# Designing a minibinder against an Aeromicrobium RelE/ParE toxin

The target is a type II toxin-antitoxin system RelE/ParE family toxin from Aeromicrobium sp., possibly a single domain of it.

Target sequence: MSDFRLSSAAEDGIVNILRQSHEVFGERVRLAYEALLTTSLHDAARHRDQPDIAIRRPELGDDVYVWHLRRSRDRSPGGAVKQPRHFVVYKIERDTILIGRVLHDSMELSRHFDDTAWE

Starting minibinder: MKDKELLKEVKEFKEEIKKRVENGEDPEEVLEDMELFLFEIDLEKYDDIDAKKFKEIAKEARKKGISAKAAIQLYSGFLKDLELILEKKLK

The predicted pose of the binder on its target:
């Protein structure tokens, strides 16, 4: 799938989320969250700059957008994750999006996000 | 997410679980929803919670093969502890 790119930071964050879910609660929980993440990345790319759908976060930088995973909950296979608490941070590139981070709602953005996210 | 919002969600989820158990829903389905709910909470944010110890307890319970009903009780106890911690923080 080429409708989005992951930065190194985004890849590392996703791997960590999936590894943690597997270690604590096993394969069933990891697969549920993996499906939701995959659906969310594609949903973010599909709706990336639609004016009434895209959510800007200018405090994170010019042209920075977020997609909360709860927006993809009902389209995720099985619908098993009922209370998603993560969001995707992305920028729009010519014909795709660059995913910079996947962050938890509770994180203080100033501590967990800077320009290295886009590398 | 704000602690106030999380407290509300924890209270609502606990009531939901209570009703599902009373209605005789499949304990394995109830347990899966509890595990997903707990995984989504950033427990490390809260100094009063030993997130590492909770994760170790959950891993050991799964390794020992405890029943879904026993796991539900274990996680219900943790949700009660979390609720109390959040209420104390919001005073």
């Amino acid at each position: 799938m080429s409708d989005f790119r992951l930065s190194s930071a985004a890849e590392d964050g996703i791997v960590n989320i999936l590894r943690q879910s597997h270690e604590v609660f096993g394969e069933r929980v990891r697969l549920a969250y993996e499906a939701l993440l995959t659906t969310s990345l594609h949903d973010a790319a599909r709706h990336r700059d639609q004016p009434d759908i895209a959510i800007r976060r200018p405090e994170l930088g010019d042209d920075v957008y977020v997609w909360h995973l709860r927006r993809s909950r009902d389209r995720s296979p099985g619908g098993a994750v009922k209370q998603p608490r993560h969001f995707v941070v992305y920028k729009i590139e010519r014909d795709t999006i660059l995913i910079g981070r996947v962050l938890h709602d509770s994180m203080e953005l100033s501590r967990h996000f800077d320009d290295t996210a886009w590398e | 997410m704000k602690d106030k919002e999380l407290l509300k969600e924890v209270k609502e989820f606990k009531e939901e679980i209570k009703k599902r158990v009373e209605n005789g829903e499949d304990p394995e389905e109830v347990l899966e929803d509890m595990e997903l709910f707990l995984f989504e909470i950033d427990l490390e944010k809260y100094d009063d919670i030993d997130a590492k110890k909770f994760k170790e307890i959950a891993k050991e319970a799964r390794k020992k093969g405890i029943s879904a009903k026993a796991a539900i009780q274990l996680y219900s106890g943790f949700l009660k502890d979390l609720e109390l911690i959040l209420e104390k923080k919001l005073k």

All structures and binding outcomes here are computed predictions, and none was tested by experiment.

## 1. Met34Val and Glu35Ala

Both changes fell in the binder's second helix, where Met34 had no lasting contact with the target and Glu35 lay against the target's Phe25 and Val29. The modelled interaction got stronger, and this design became the running best.

Ala35 touched only Phe25, and Val34 stayed out of the interface. Removing a charge from beside two hydrophobic residues may have helped, though neither change was tested alone.

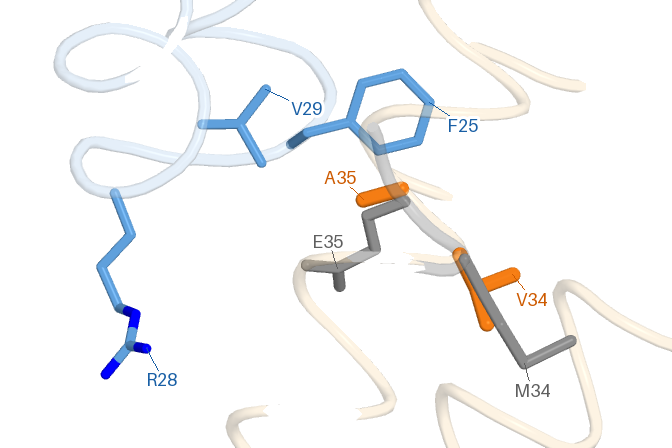
Glu35Ala and Met34Val near the target's Phe25, Arg28 and Val29, with old side chains in gray, new ones in orange and target residues in blue. Each close-up shows one of several predicted models, with close polar atoms joined by dashes; the discussion ignores those that don't recur across predictions.

## 2. Leu6Ala and Arg62Lys

Leu6, in the binder's first helix, only grazed the target's Arg85. Arg62, in the third, hydrogen-bonded to the backbone of the target's His22 and Glu23 and rested on Phe25 and Gly26. Predicted binding was much weaker, and the pair was dropped.

The binder could no longer be placed reliably, leaving no contacts to interpret. Either change, or both, could have been responsible.

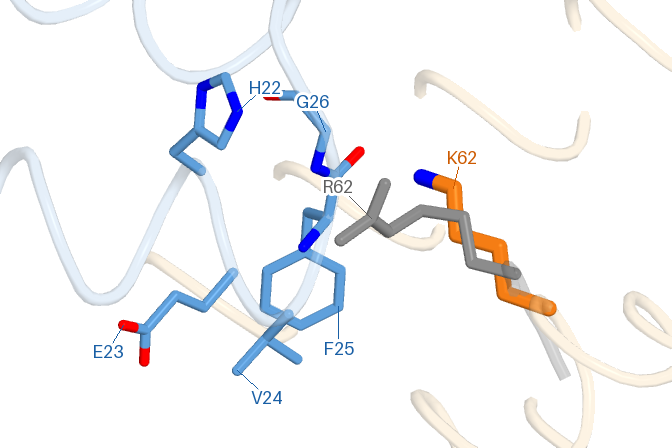
Arg62Lys beside the target's His22 through Gly26.

## 3. Asp33Glu and Leu36Asn

In the binder's second helix, Asp33 formed a salt bridge with the target's Lys82, while Leu36 nestled among Val29, Ala32, Ala80 and Val81. The modelled interaction weakened, so the running best stood.

Glu33 touched Ala80 and Lys82 without the salt bridge, and Asn36 reached only Val81. A polar amide probably suited this greasy patch poorly, but the lost charge pair may also have mattered.

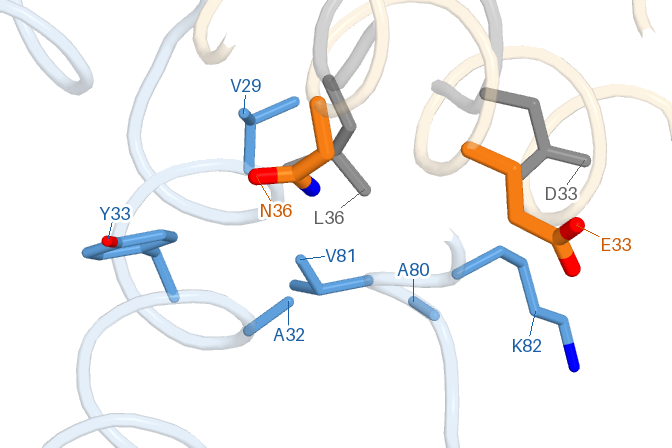
Leu36Asn and Asp33Glu with the target's Val29, Ala32, Ala80, Val81 and Lys82.

## 4. Leu38Lys and Lys59Glu

The binder's Leu38 leaned on the target's Phe25 from the second helix, and Lys59 met Glu23 and Val24 from the third. Together, the changes were expected to hurt badly, and neither was kept.

No dependable binding arrangement emerged. Both were plausible culprits, since one put a charge in a hydrophobic contact and the other set an acid beside the target's acidic Glu23.

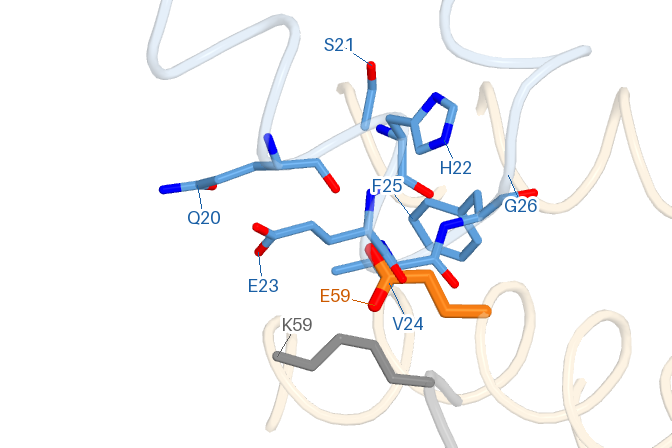
Lys59Glu, overlaid on the earlier design's pose, near the target's Glu23 and Val24.

## 5. Glu9Val and Phe39Leu

Glu9, in the binder's first helix, made a salt bridge with the target's Arg85. Phe39, in the second, sat among the target's Ile17, Ser21, Phe25 and Tyr33. This design was discarded after the modelled interaction weakened sharply.

Its position on the target was uncertain. Valine could not pair with arginine, and leucine may have underfilled the space occupied by the ring, but the two effects could not be separated.

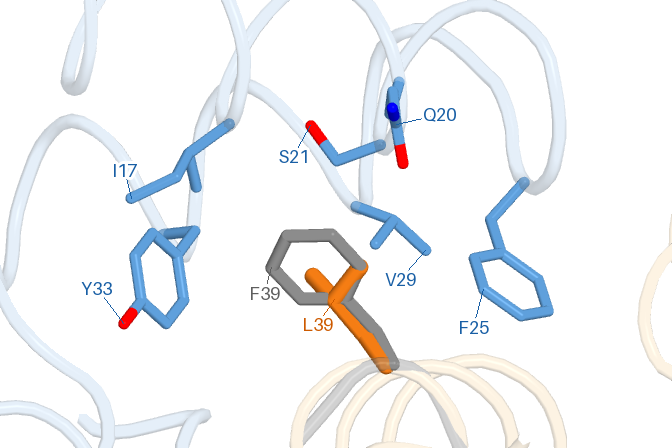
Phe39Leu among the target's Ile17, Ser21, Phe25 and Tyr33.

## 6. Glu32Tyr and Lys55Tyr

The binder's Glu32, in the second helix, was salt-bridged to the target's Arg28, and Lys55, in the third, touched Val24. The two tyrosines were expected to help, and this design took over as the running best.

Tyr32 spread across the target's Arg28, Val29 and Ala80, while Tyr55 kept the Val24 contact. The binder's Glu29 picked up the salt bridge to Arg28 and Phe39 reached the target's Val29, although Leu36 lost Ala32 and Ala80. The pair probably covered more nonpolar surface without sacrificing the charge pairing.

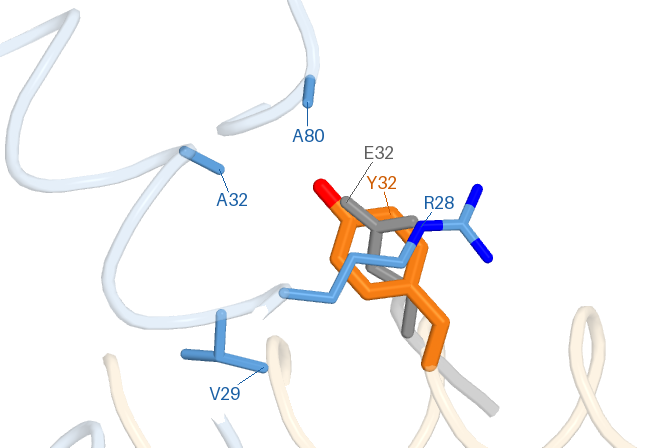
Glu32Tyr with the target's Arg28, Val29, Ala32 and Ala80.

## 7. Lys59Arg and Tyr75Ala

The binder's Lys59 touched the target's Val24 and formed a salt bridge with Glu23. Tyr75, in the fourth helix, lay against the target's Phe25 and hydrogen-bonded to the backbone of Val24. Predicted binding got weaker, and the changes were set aside.

Arg59 retained only the salt bridge, and Ala75 no longer reached the target. The binder's Tyr55 gained contact with Phe25, apparently without compensating. Losing the ring and hydroxyl at 75 seemed the likelier cause, though it was not isolated.

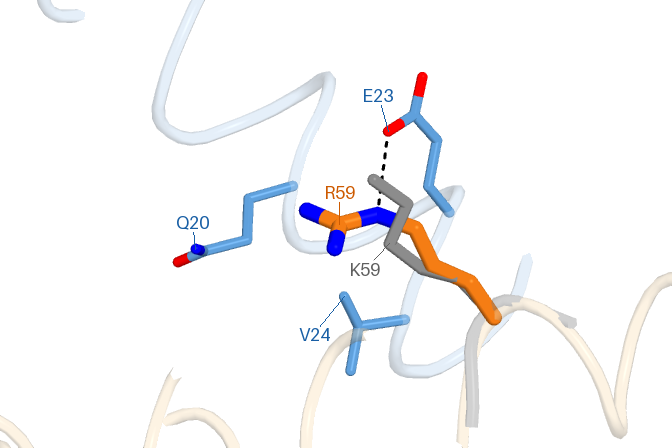
Lys59Arg near the target's Gln20, Glu23 and Val24.

## 8. Leu38Gln

This time the binder's Leu38, a neighbor of the target's Phe25, was changed alone. The modelled interaction became far weaker, so leucine stayed.

Gln38 still touched Phe25, and the binder's Tyr55 reached it too, but Phe54 lost that contact and Lys59 parted from the target's Glu23. A polar group here probably unsettled the hydrophobic cluster around Phe25, which would also fit the result with lysine in design 4.

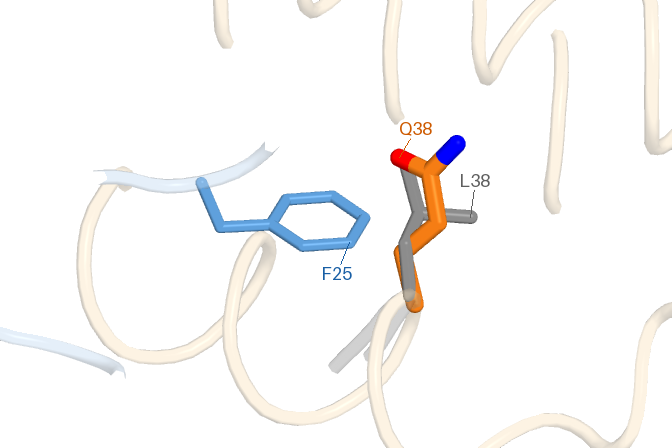
Leu38Gln next to the target's Phe25.

## 9. Arg62Ala and Tyr75Val

In the running best, the binder's Arg62 and Tyr75 both contacted the target's Val24 and Phe25, with Tyr75 supplying a hydrogen bond. Shortening both was expected to hurt severely, and the design was abandoned.

The prediction offered no trustworthy placement. Two smaller side chains may have left too little to enclose this end of the target's helix.

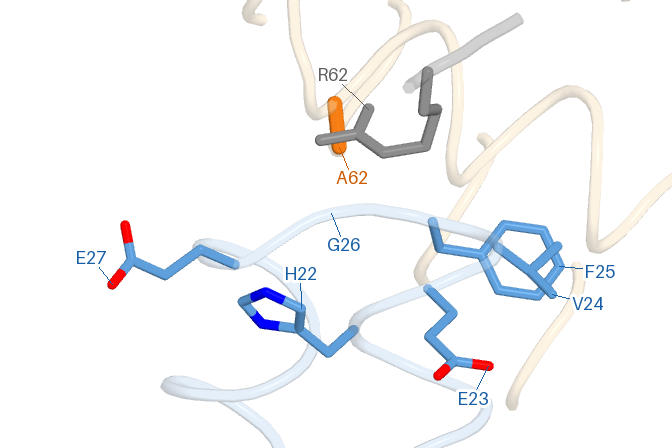
Arg62Ala, overlaid on the earlier design's pose, beside the target's His22 through Glu27.

## 10. Arg62Leu

Here the binder's Arg62, resting against the target's Val24 and Phe25, was the only residue changed. Predicted binding held about level, and arginine was retained.

Leu62 touched the same two residues. This suggested that nonpolar contact, which arginine's long stem can also provide, mattered more here than positive charge.

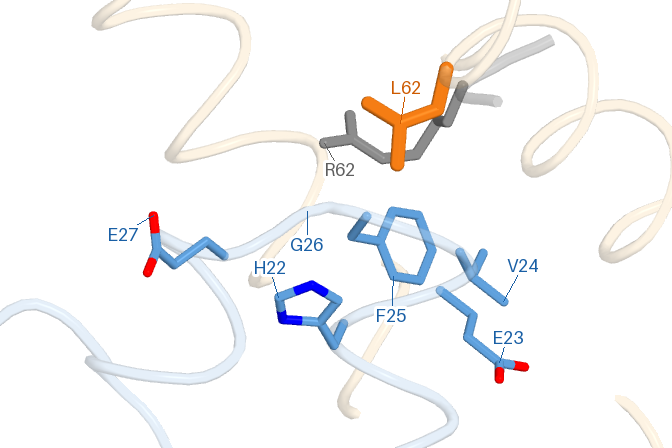
Arg62Leu near the target's Val24 and Phe25.

## 11. Pro27Leu and Asp47Glu

Neither the binder's Pro27, in the second helix, nor Asp47, in a loop, made a lasting contact with the target. The modelled interaction was essentially unchanged, as was the running best.

Both replacements also stayed clear of the target, which likely explained the lack of effect.

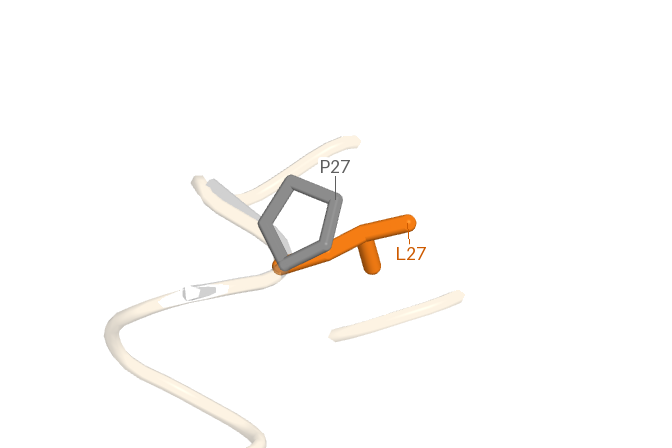
Pro27Leu, with no target residue close enough to be drawn.

## 12. Glu40Val

Glu40, near the end of the binder's second helix, lay against the target's Pro84 and Arg85, and its backbone hydrogen-bonded to His104. Valine made little difference to predicted binding and was not adopted.

Val40 kept Arg85 and the hydrogen bond while trading Pro84 for Tyr33, and the binder's Leu36 regained the target's Ala80. The acid appeared dispensable, despite the arginine next to it.

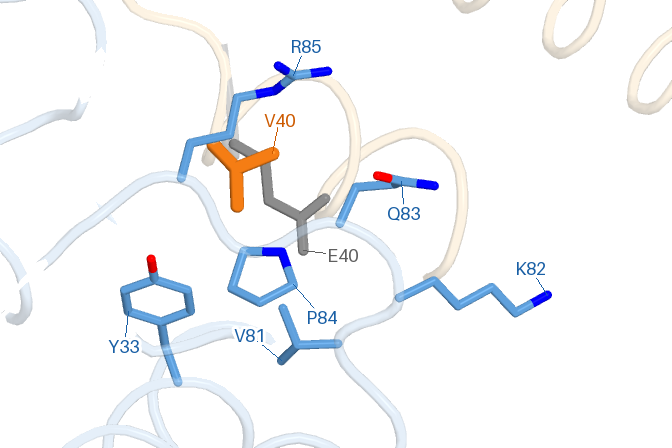
Glu40Val with the target's Tyr33, Pro84 and Arg85.

## 13. Lys59His

The binder's Lys59 lay along the target's Glu23 and Val24, pairing its charge with the former. With histidine, the modelled interaction was about as strong as before, and lysine remained.

His59 touched Glu23 but gave up both the salt bridge and Val24. Those contacts probably contributed only modestly.

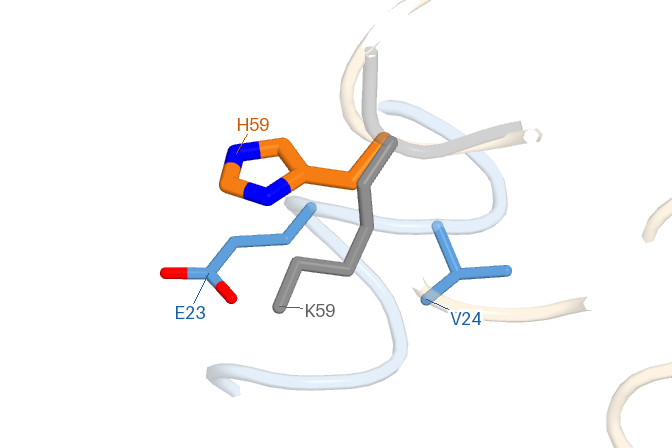
Lys59His beside the target's Glu23 and Val24.

## 14. Glu40Leu

The binder's Glu40, in contact with the target's Pro84, Arg85 and His104, was now changed to leucine. The modelled interaction grew stronger, making this the new running best.

Like valine, Leu40 touched Tyr33 and Arg85 and preserved the backbone hydrogen bond to His104. The binder's Tyr32 also gained a hydrogen bond to the backbone of the target's Ala80. Since valine had the same partners without the benefit, leucine's longer reach or greater preference for helices may have made the difference.

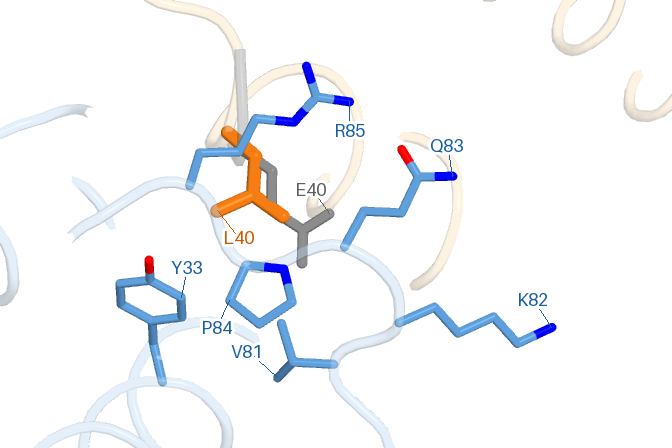
Glu40Leu with the target's Tyr33, Pro84 and Arg85.

## 15. Tyr32Gln and Phe39Trp

The binder's Tyr32 covered the target's Arg28, Val29 and Ala32 and hydrogen-bonded to Ala80. Phe39 was surrounded by the target's Ile17, Ser21, Phe25, Val29 and Tyr33. Predicted binding fell steeply, and both changes were discarded.

The binder found no well-defined position. Tryptophan may have been too bulky for its pocket, glutamine may have been a poor substitute for the tyrosine ring, or both.

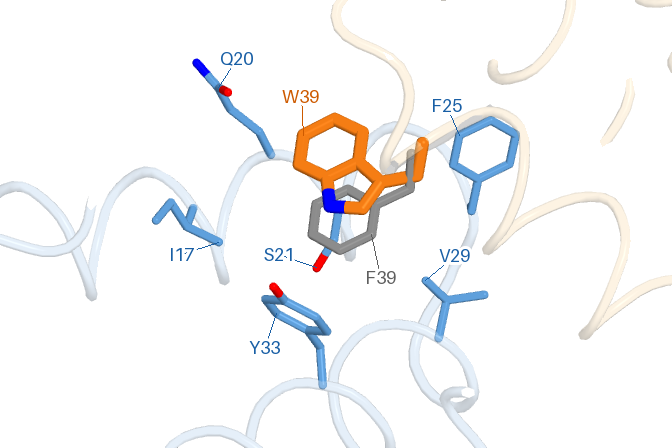
Phe39Trp among the target's Ile17, Ser21, Phe25, Val29 and Tyr33.

## 16. Leu36Arg

The binder's Leu36 bridged the target's Val29 and Val81. Arginine was expected to hurt a great deal and was not carried forward.

Arg36 kept Val29 and hydrogen-bonded to the backbone of Ala80, but lost Val81. Meanwhile the binder's Tyr32 lost its own bond to Ala80 and its contact with the target's Ala32, and Lys59 slipped off Val24. A long, charged side chain probably fitted badly between the valines and disturbed its neighbors.

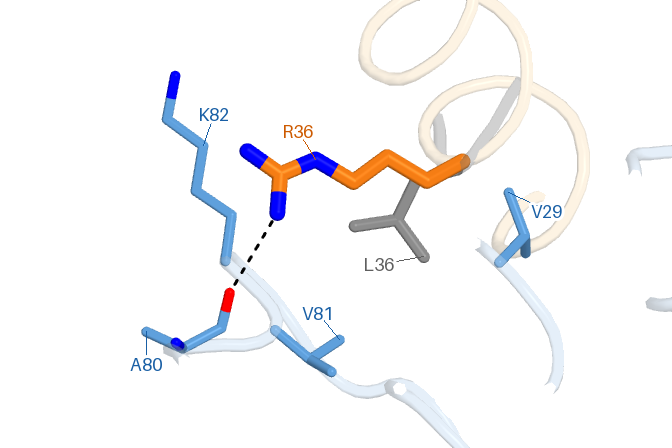
Leu36Arg near the target's Val29, Ala80, Val81 and Lys82.

## 17. Leu36Val and Arg62Tyr

These changes replaced the binder's Leu36, between the target's Val29 and Val81, and Arg62, against Val24 and Phe25. The result was a weaker modelled interaction, leaving the running best in place.

Val36 reached only Val29, Tyr62 touched only Gly26, and the binder's Tyr75 lost its hydrogen bond to Val24. Valine may have been too short and tyrosine awkwardly shaped, but their shares of the loss were unknown.

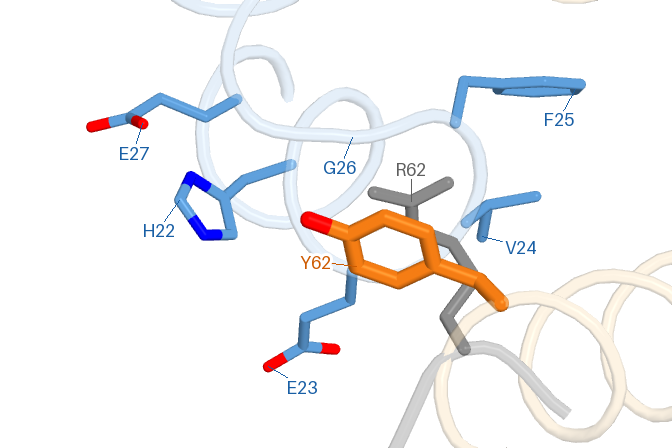
Arg62Tyr near the target's Val24, Phe25 and Gly26.

## 18. Phe39Val

The binder's Phe39 was changed alone, in its pocket of the target's Ile17, Ser21, Phe25, Val29 and Tyr33. The modelled interaction got much weaker, and phenylalanine was kept.

Val39 no longer reached Ile17 or Tyr33. Nearby binder contacts shifted too, with Tyr32 losing the target's Ala32 and Ala80, and Leu36 ceding Val81 to Leu40. Together with designs 5 and 15, this suggested a pocket well matched to phenylalanine's size and shape.

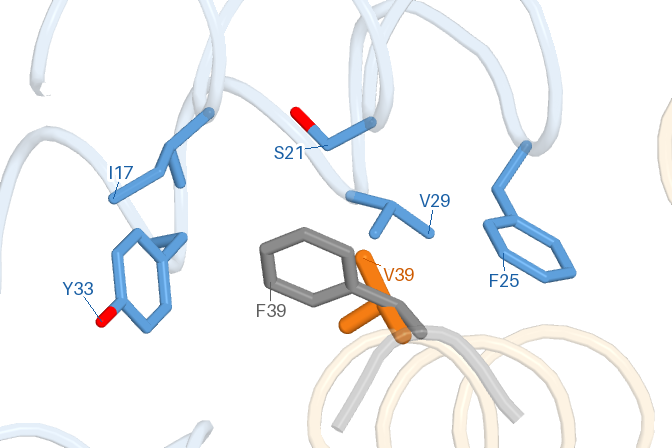
Phe39Val among the target's Ile17, Ser21, Phe25, Val29 and Tyr33.

## The best design

Design 14 was the best overall, carrying Glu32Tyr, Met34Val, Glu35Ala, Lys55Tyr and Glu40Leu. Its interface was confidently predicted, and its modelled interaction was far stronger than that of the starting design.

Final sequence: MKDKELLKEVKEFKEEIKKRVENGEDPEEVLYDVALFLFLIDLEKYDDIDAKKFYEIAKEARKKGISAKAAIQLYSGFLKDLELILEKKLK

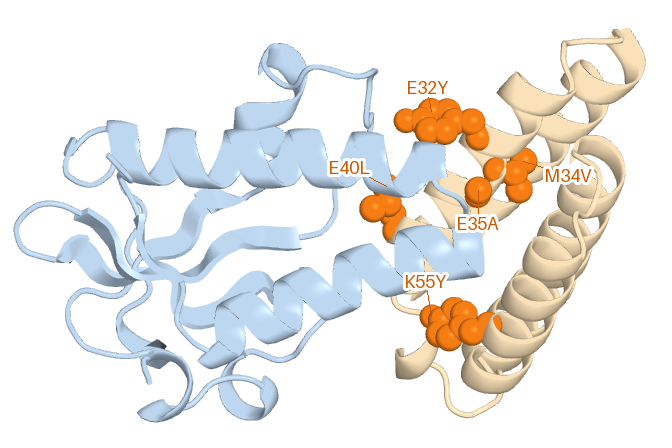
The whole final complex, with the target in pale blue, the binder in pale orange and side chains that differ from the start as orange spheres.

## What this target wants from a binder

The predictions favored a closely fitted hydrophobic face on the binder's second helix: Phe39 in the pocket between the target's Ile17 and Tyr33, Leu38 against Phe25, Leu36 between Val29 and Val81, and Leu40 against Tyr33 and Arg85. The binder's Ala35, Phe54, Arg62 and Tyr75 completed the enclosure of Phe25. Tyr32 and Tyr55 were favored as a pair, covering the target's Val29 and Val24 respectively.

Around that center, the binder's Glu9 and Glu29 paired with the target's Arg85 and Arg28, and Asp42 hydrogen-bonded to Ser106, although none was tested alone. Charge looked optional at binder positions 59 and 62, which tolerated histidine and leucine respectively.

The predictions argued most clearly against polar or charged side chains at binder positions 36 and 38, and against shrinking Phe39. Enlarging Phe39 or trimming Tyr75 also looked risky, though those changes were only tried alongside others.